Scientist: What surface does this antibody Fv cover on its target, a polyhydroxyalkanoic acid system protein from Hyphomicrobiales?

The target sequence is: MAKPVTITVSHELGREQALQRVRDRFDQVEKALGMGVRLDKQWNGDQLNFSAGAFGQTVTGTVDVSETDMTIVLMLPTLLAGMAGKLSETLGKQSRLLLSKE

The starting antibody is: VH: QVQLQQSGPELEKPGASVKISCKASGYTFTDYGMNWVKQSHGKSLEWIGLIAPDTGSTSYNQKFRGKATLTVDKSSSTAYMDLLSLTSEDSAVYFCARFNYAQGFMDYWGSGTPVTVSS VL: DIELTQSPAIMSASPGEKVTMTCSASSSVYYKHWYQQKSGTSPKRWIYDTSNLASGVPGRFSGSGSGNSYSLTISSVEAEDDATYYCQQIRFSVFTFGSGTKVEIK

Here is the predicted structure of the unmutated complex.
């Protein structure tokens, strides 16, 4: 029982640079989210699969990168469904910081 | 109605351990989280940790890792906190507080369990 | 690294006065809450998610704020408001309480 939450963030890096940015810096996004337990992170080709703890529940997700966008899909446990809006907002902000041209 | 009944006051010596209980009633125990909070001598509140009764999964304040252990017994709708290796700094009132996942809020609190660690 | 600054630590007020206390976080948070605690009792749910009054909270209380700063206001204090008020912020698995604002009604 899980609710999908999709966050799409545009970028100007191109696929290869954006993908490298995710490989290098995704731990910073996880840290900024303040997750209590880092459960697992695994690359399946160019897709990142991860799981993390929130409020004693397990949240899983995937990250995909294209030439113009990064897409994060989270699977929220039913008990956390009420957090979807706040979570989308926070994760989107951190992802924009990750992908900024600097 | 929602009630969180905590075990009574504890008087312990340094180095001892104590187990505090919090029995929940008036709601479905596994639909809500359970937090534990420390209050030293009527002062600031410190979050100790949260346990999800449905899975037994825990999240701790780093300060309390190794000091506190949270467990539940689903059959009795009871949450427990073990405090290890007591010192005088552990003297405080300890509260359990139900976590409403939808509101992100500690909406009902137990009456508190005083723990006194004698010199 | 989230720091939560609550001020003032203590305030005195006469019945009918307006009082405001504040809480500032060092970074963005998911939830901003307030609890009331009277001497010798447990904390009580008071204001949740910035501005929602919990059941039974008098209408003279309000909460407001945006970003990293939020406040609790009592429009016209009454004797029963003599208590300590704690702010709280929550970010996923990290719960932080403010140090409290003790309101003394004279």
């Amino acid at each position: 029982m899980a609710k999908p939450v999709t966050i799409t963030v545009s970028h100007e890096l191109g696929r290869e640079q954006a993908l490298q940015r995710v490989r290098d810096r995704f731990d910073q996004v996880e840290k900024a989210l303040g997750m209590g337990v880092r459960l697992d992170k695994q690359w399946n080709g160019d897709q990142l699969n991860f799981s993390a703890g929130a409020f004693g529940q397990t949240v899983t997700g995937t990250v995909d990168v294209s030439e113009t966008d990064m897409t994060i899909v989270l699977m929220l446990p039913t008990l956390l469904a009420g957090m979807a809006g706040k979570l989308s907002e926070t994760l989107g902000k951190q992802s924009r910081l990750l992908l900024s041209k600097e | 109605q929602v009630q969180l009944q905590q075990s009574g006051p504890e008087l312990e010596k340094p180095g001892a351990s104590v187990k505090i209980s919090c029995k929940a009633s008036g709601y479905t125990f596994t639909d809500y989280g359970m937090n534990w909070v420390k209050q030293s001598h009527g002062k600031s509140l410190e979050w100790i940790g949260l346990i999800a009764p449905d899975t037994g999964s825990t999240s701790y304040n780093q300060k309390f890792r190794g000091k506190a252990t949270l467990t539940v017994d689903k059959s009795s709708s009871t949450a427990y906190m073990d405090l290890l290796s007591l010192t005088s700094e552990d003297s405080a009132v300890y509260f359990c507080a139900r976590f409403n996942y939808a509101q992100g809020f500690m909406d009902y609190w137990g009456s508190g369990t005083p723990v006194t660690v004698s010199s | 690294d989230i720091e939560l600054t609550q001020s003032p630590a203590i305030m005195s007020a006469s019945p009918g006065e307006k009082v405001t206390m504040t809480c500032s976080a060092s970074s963005s948070v998911y939830y901003k809450h307030w609890y009331q605690q009277k001497s010798g009792t447990s904390p009580k749910r008071w204001i949740y998610d910035t501005s929602n009054l919990a059941s039974g909270v008098p209408g003279r209380f309000s909460g407001s704020g945006s970003g990293n700063s939020y406040s609790l206001t009592i429009s016209s204090v009454e004797a029963e408001d003599d208590a300590t008020y704690y702010c709280q912020q929550i970010r996923f698995s990290v719960f932080t309480f403010g140090s409290g604002t003790k309101v003394e009604i004279k």

Colleague: It covers a loop between two strands, carrying target F55 and G56, and a neighboring helical surface with hydrophobic L79, L80, M83 and L87 and charged K86. Numbering runs sequentially along each chain, without an antibody scheme. All structures and binding effects here are computed estimates, presumably reasonable but not measured.

Scientist: Heavy-chain S57 rests on target G56, and light-chain S93 only grazes the target's loops. Would heavy-chain S57Q/light-chain S93Q be a stronger or a weaker candidate?

Colleague: Stronger, the prediction suggests, so this mutant becomes the parent sequence. Heavy-chain Q57 keeps the G56 contact and hydrogen-bonds to target T58. Light-chain Q93 bonds to the backbone of target G53 and lies against A54, though light-chain Y30 loses target T90. The longer glutamines probably reach partners that serine cannot, but neither can be credited alone.

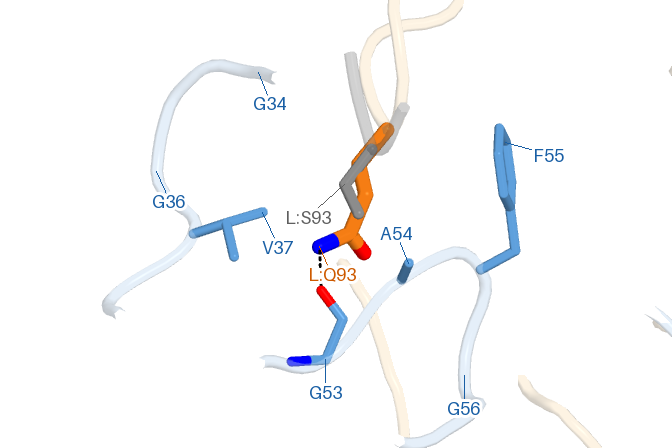
Light-chain S93Q near target G53, A54 and F55, with the old side chain gray, the new one orange and target residues blue. In every panel, a dashed line is a polar contact in that particular model; the text follows the consensus of the predictions, so the two can differ.

Scientist: Light-chain Y31 lies against target M83 and K86, and light-chain F95 against target F55. Is binding diminished in Y31R/F95L?

Colleague: Yes, predicted binding is greatly diminished, and no reliable bound arrangement emerges. Arginine may repel target K86, while leucine may cover F55 less well than a ring does.

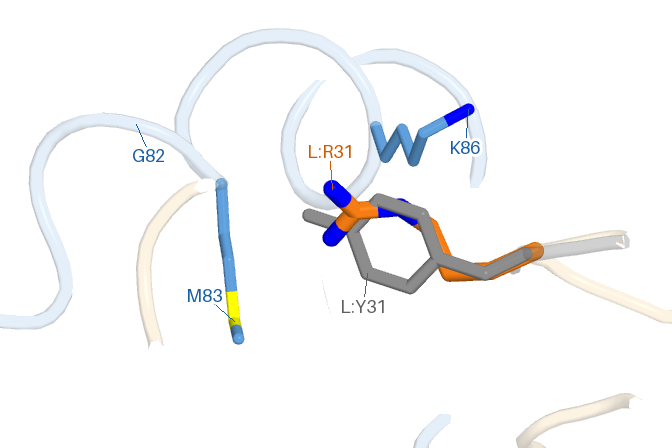
Light-chain Y31R, overlaid on the earlier design's pose, beside target G82, M83 and K86.

Scientist: Heavy-chain L50 touches target F55, and light-chain V94 touches target M35. Compared with the parent sequence, does L50W/V94A improve binding?

Colleague: No, modelled binding declines sharply, and the antibody's placement becomes uncertain. Tryptophan could crowd target F55 and alanine could fall short of M35, but their effects cannot be separated.

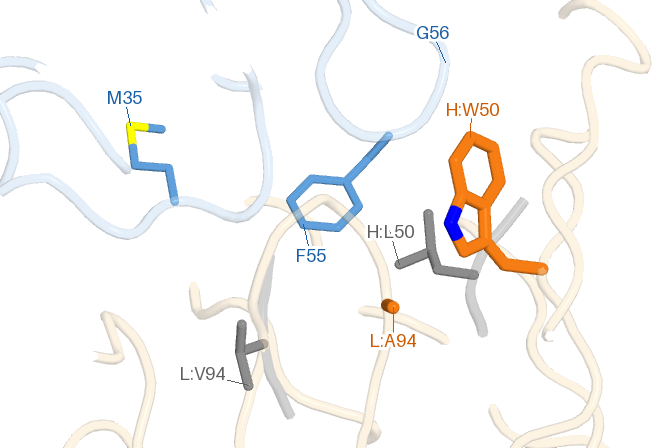
Heavy-chain L50W and light-chain V94A with target M35, F55 and G56.

Scientist: Heavy-chain D54, in CDR-H2, hydrogen-bonds to target Q57. Does D54W outperform the parent sequence?

Colleague: No, it is predicted to underperform badly, with no dependable complex. This site probably suits a small polar group, and a bulky indole cannot accept a hydrogen bond as aspartate does.

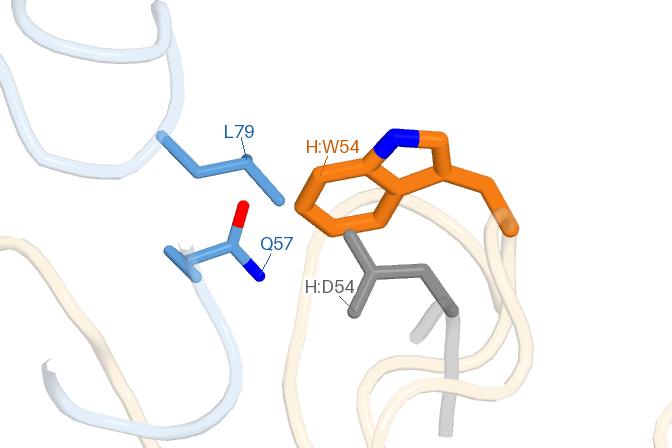
Heavy-chain D54W near target Q57 and L79.

Scientist: Heavy-chain L50F/D54W changes both the leucine on target F55 and that partner of target Q57. Is it a stronger or a weaker candidate?

Colleague: Much weaker, it seems from the prediction, which leaves the docking unresolved. D54W already does this alone, so we learn little about phenylalanine except that it offers no rescue.

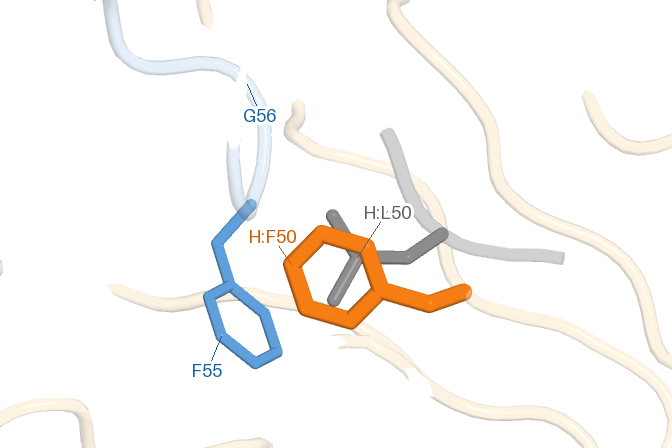
Heavy-chain L50F beside target F55 and G56.

Scientist: Light-chain Y30, in CDR-L1, leans on target L87 and has a backbone hydrogen bond with K86. Is binding diminished in Y30K?

Colleague: Yes, expected binding falls steeply, and the contacts can no longer be trusted. Lysine removes a ring from a hydrophobic patch and puts positive charge near target K86. Either could hurt.

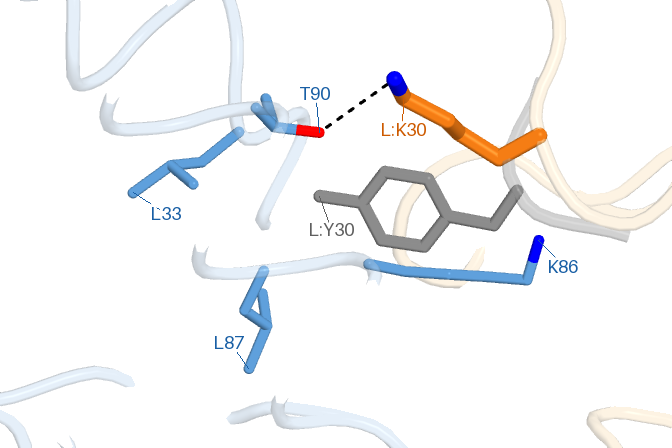
Light-chain Y30K among target L33, K86, L87 and T90.

Scientist: Heavy-chain Q57 meets target G56 and T58, while heavy-chain F99 sits against target F55 and M83. Does Q57Y/F99K improve on the parent sequence?

Colleague: No, computed binding declines greatly, without a settled orientation. Burying lysine between hydrophobic residues is likely costly, and tyrosine may not preserve the bond to target T58.

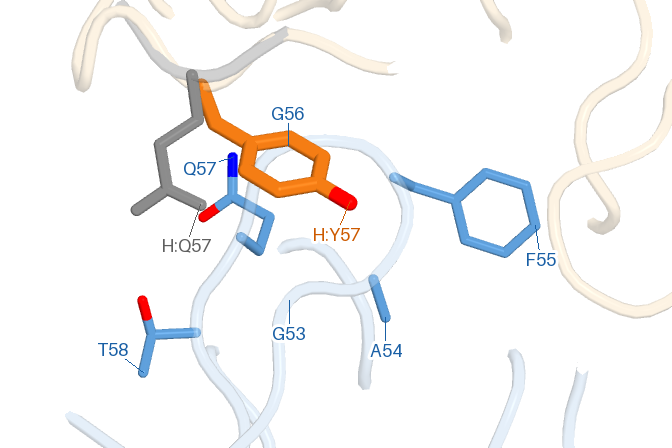
Heavy-chain Q57Y, overlaid on the earlier design's pose, near target G56, Q57 and T58.

Scientist: Heavy-chain Y101, in CDR-H3, spans target F55, L79 and L80. Does Y101M outperform the parent sequence?

Colleague: No, it underperforms by a wide margin in the prediction, and no convincing complex forms. Methionine is hydrophobic too, so the site probably needs more, perhaps tyrosine's broad ring or its hydroxyl.

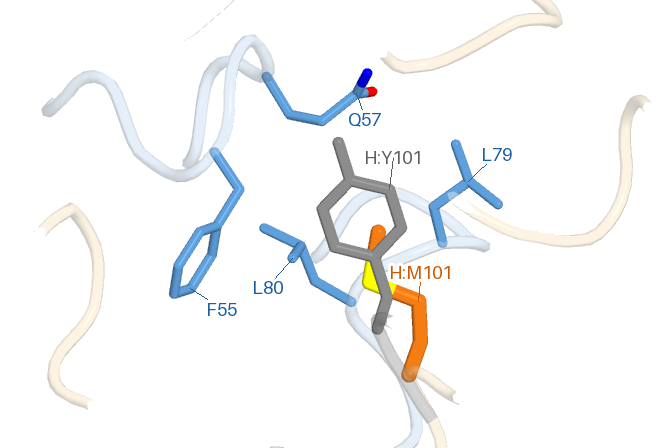
Heavy-chain Y101M with target F55, Q57, L79 and L80.

Scientist: Heavy-chain L50 and F99 both contact target F55, with F99 also reaching M83. Would L50V/F99M be stronger or weaker?

Colleague: Far weaker, as modelled, with its position on the target unclear. Both replacements remain nonpolar, which suggests that reach and shape matter around target F55, although either mutation could be responsible.

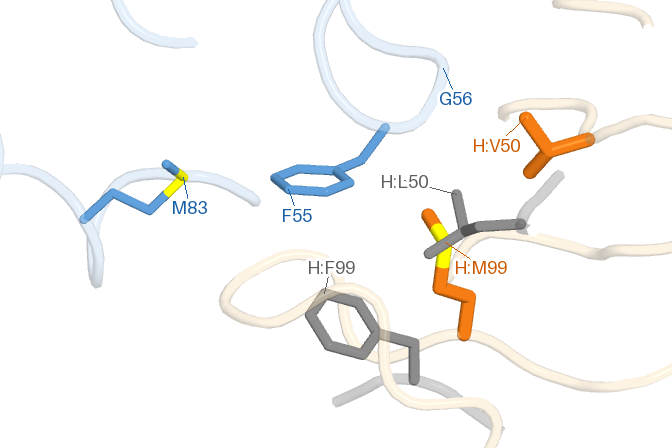
Heavy-chain L50V/F99M beside target F55, G56 and M83.

Scientist: Heavy-chain F99 and Y101 together cover target F55, L79, L80 and M83. Is binding diminished in F99L/Y101V?

Colleague: Yes, severely, according to the prediction, and there is no trustworthy interface to inspect. Replacing two rings with smaller aliphatic groups plausibly leaves gaps over this hydrophobic surface.

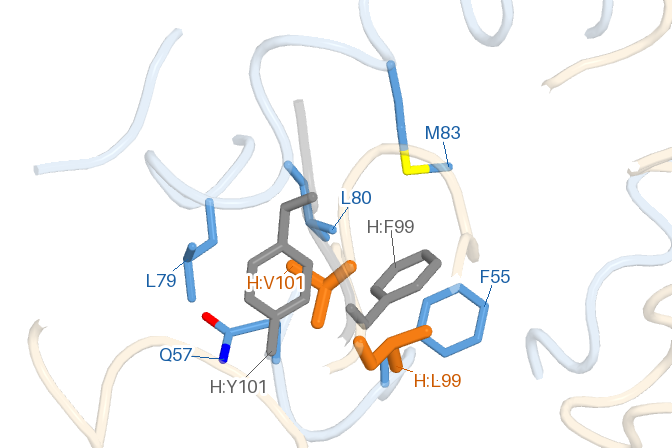
Heavy-chain F99L/Y101V near target F55, L79, L80 and M83.

Scientist: Heavy-chain L50P/light-chain Y30K replaces the leucine on target F55 and the tyrosine by target K86 and L87. Does binding improve over the parent sequence?

Colleague: No, it is expected to decline heavily, and the binding geometry is uncertain. Y30K alone is enough for such a loss. Proline might also distort the backbone, but this mutant cannot show that.

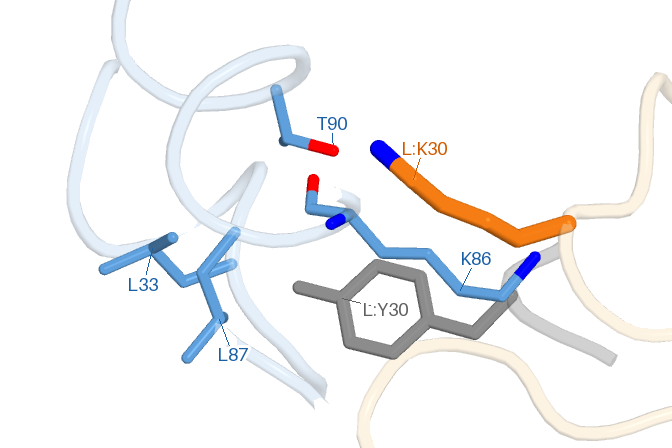
Light-chain Y30K, overlaid on the earlier design's pose, with target L33, K86, L87 and T90.

Scientist: Light-chain V94, in CDR-L3, rests against target M35. Does V94H outperform the parent sequence?

Colleague: No, they are predicted to perform alike, and valine stays. Histidine makes no consistent target contact, while light-chain Y30 picks up target T90 and light-chain R91 picks up target G34. Those gains may compensate, or the M35 contact may matter little.

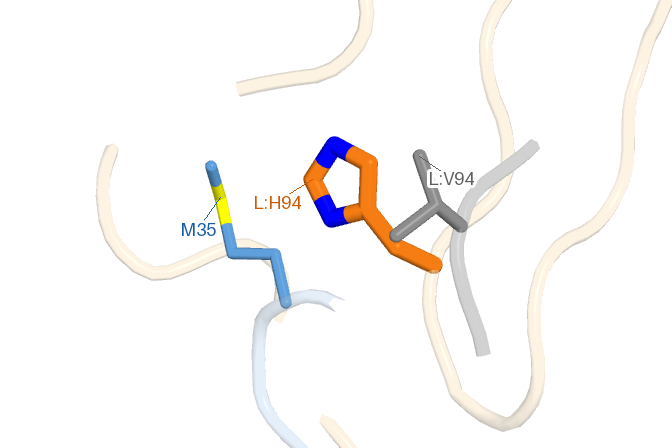
Light-chain V94H beside target M35.

Scientist: Heavy-chain L50 and Y101 share target F55, and Y101 also covers L79 and L80. Is L50V/Y101K a stronger or a weaker candidate?

Colleague: Much weaker by prediction, with no clear way of docking. Lysine's charge probably suits the target leucines poorly, and the shorter valine could add to the loss.

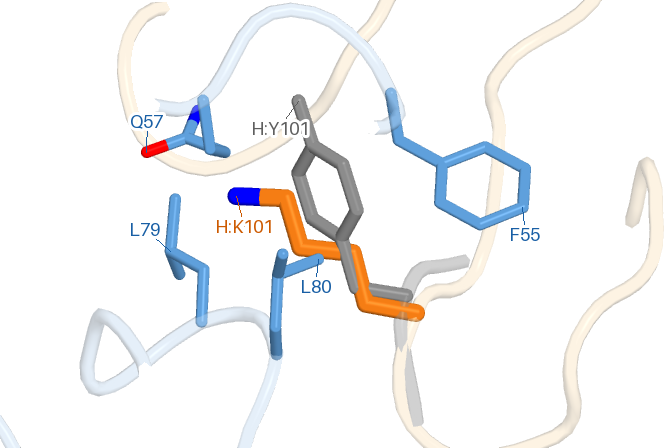
Heavy-chain Y101K, overlaid on the earlier design's pose, near target F55, Q57, L79 and L80.

Scientist: Heavy-chain T55 hydrogen-bonds to the backbone of target G56. Light-chain Q93 does likewise at target G53 and touches A54. Is binding diminished in T55Q/Q93Y?

Colleague: Yes, modelled binding is far poorer, and the antibody cannot be placed reliably. Hydrogen bonds to a backbone need particular distances and angles, which either larger side chain might upset.

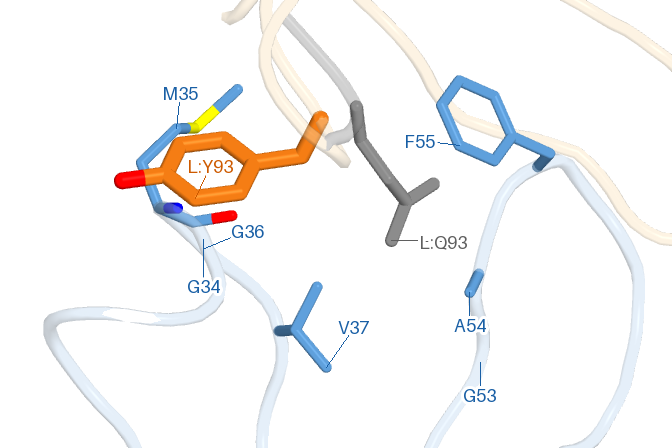
Light-chain Q93Y, overlaid on the earlier design's pose, near target G53, A54 and F55.

Scientist: Heavy-chain D54N changes the aspartate that bonds to target Q57. Compared with the parent sequence, is binding improved?

Colleague: Yes, predicted binding improves, and D54N joins the parent sequence. Asparagine keeps the bond, heavy-chain Y101 gains one to the backbone of target F55, and light-chain F92 loses target A54. Unlike tryptophan, asparagine preserves size and polarity, and removing the charge may let nearby loops settle more favorably.

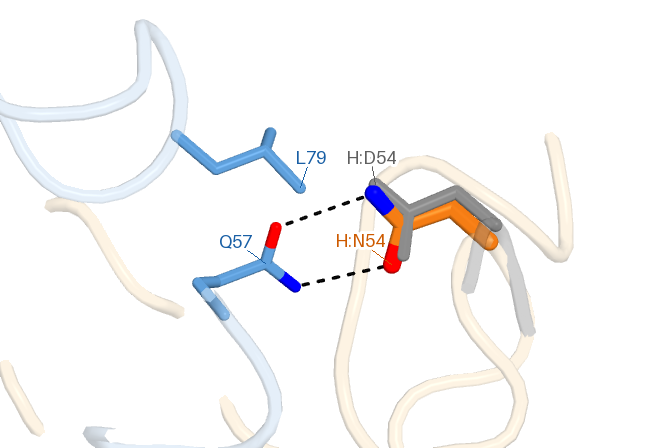
Heavy-chain D54N near target Q57 and L79.

Scientist: Light-chain Y30 now rests on target K86 and L87, while light-chain R91 only brushes target A32 and L33. Does Y30F/R91Q outperform the parent sequence?

Colleague: Yes, it outperforms in the prediction, and both mutations are carried forward. Light-chain F30 contacts target M83, K86 and L87, with a backbone hydrogen bond to K86, and light-chain Q91 meets target G34. Phenylalanine keeps the ring that lysine lacks, and glutamine sheds a seemingly little-used charge. Either may supply the gain.

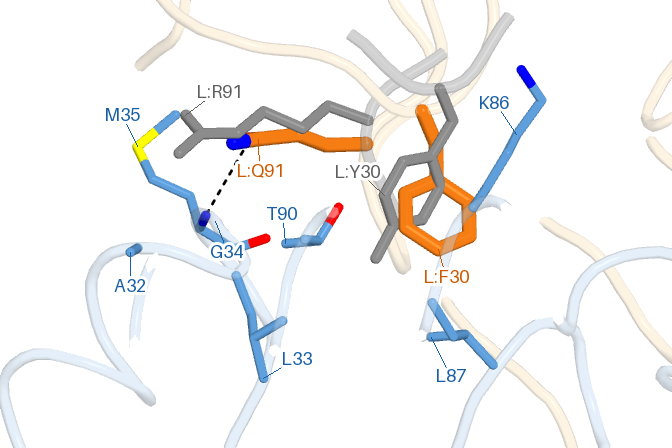
Light-chain Y30F/R91Q with target A32, L33, G34, K86 and L87.

Scientist: Heavy-chain L50 contacts target F55, and light-chain Y31 contacts target M83 and K86. Would L50M/Y31E be stronger or weaker?

Colleague: Far weaker, the modelling suggests, even though methionine still touches target F55 and glutamate forms a salt bridge with K86. The tyrosine's packing is gone. Heavy-chain Q57 also loses its bond to target T58, and heavy-chain Y101 loses its bond to target F55 and its packing against target Q57. A new charge pair apparently cannot repay those losses.

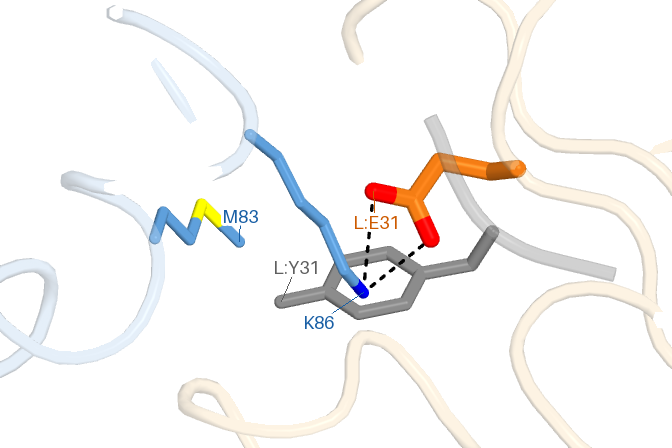
Light-chain Y31E beside target M83 and K86.

Scientist: Heavy-chain D31 hardly reaches target L79, whereas heavy-chain L50 sits on target F55. Is binding diminished in D31Y/L50G?

Colleague: Yes, computed binding is greatly diminished. The new tyrosine still only skims target L79, and glycine has no lasting contact. Heavy-chain Y101 loses hydrogen bonds to target F55 and Q57, along with its packing on the latter. Removing leucine may leave a hollow that loosens neighboring contacts, though D31Y could contribute.

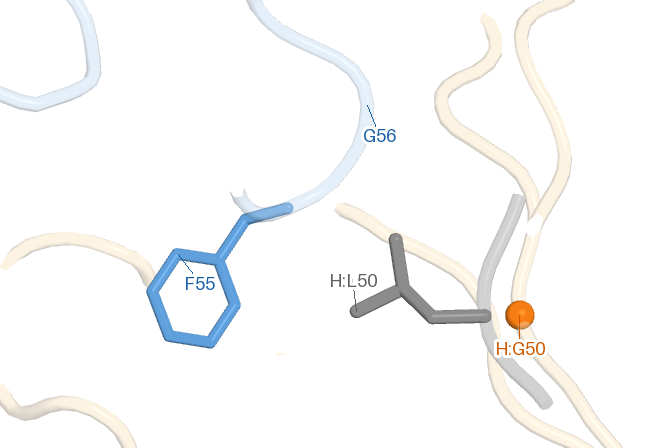
Heavy-chain L50G beside target F55 and G56.

Scientist: Which design comes out best overall?

Colleague: The one carrying heavy-chain D54N/S57Q and light-chain Y30F/R91Q/S93Q. Its predicted binding is far better than the starting antibody's, with moderate confidence in the modelled interface.

Its sequence is: VH: QVQLQQSGPELEKPGASVKISCKASGYTFTDYGMNWVKQSHGKSLEWIGLIAPNTGQTSYNQKFRGKATLTVDKSSSTAYMDLLSLTSEDSAVYFCARFNYAQGFMDYWGSGTPVTVSS VL: DIELTQSPAIMSASPGEKVTMTCSASSSVFYKHWYQQKSGTSPKRWIYDTSNLASGVPGRFSGSGSGNSYSLTISSVEAEDDATYYCQQIQFQVFTFGSGTKVEIK

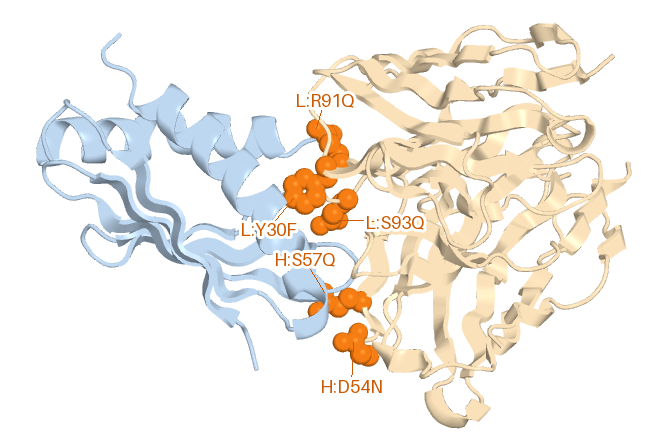
The whole final complex, with the target pale blue, the antibody pale orange and side chains that differ from the start as orange spheres.

Scientist: What does this target want from a binder?

Colleague: The predictions favor a close hydrophobic fit around target F55, supplied by heavy-chain L50, F99 and Y101 and light-chain I90 and F95. Along the target helix bearing M83, K86 and L87, they favor rings at light-chain 30 and 31. Light-chain F92 also packs there and light-chain D49 pairs with target K86, though no mutant tests either.

Around that core, they favor neutral polar side chains of suitable length. Heavy-chain N54, T55 and Q57 bond to target Q57, G56 and T58 respectively, light-chain Q93 bonds to target G53, and light-chain Q91 rests on target G34. Light-chain 94 appears less demanding, since it tolerates histidine.

The clearest things to avoid are tryptophan at heavy-chain 54, methionine at heavy-chain 101 and lysine at light-chain 30, each predicted to be very damaging alone. Every mutant altering heavy-chain L50 or F99 also fares badly, but always with a second mutation. With that caveat, the predictions favor preserving the core's shape, keeping charge out of it and refining the polar contacts at its edge.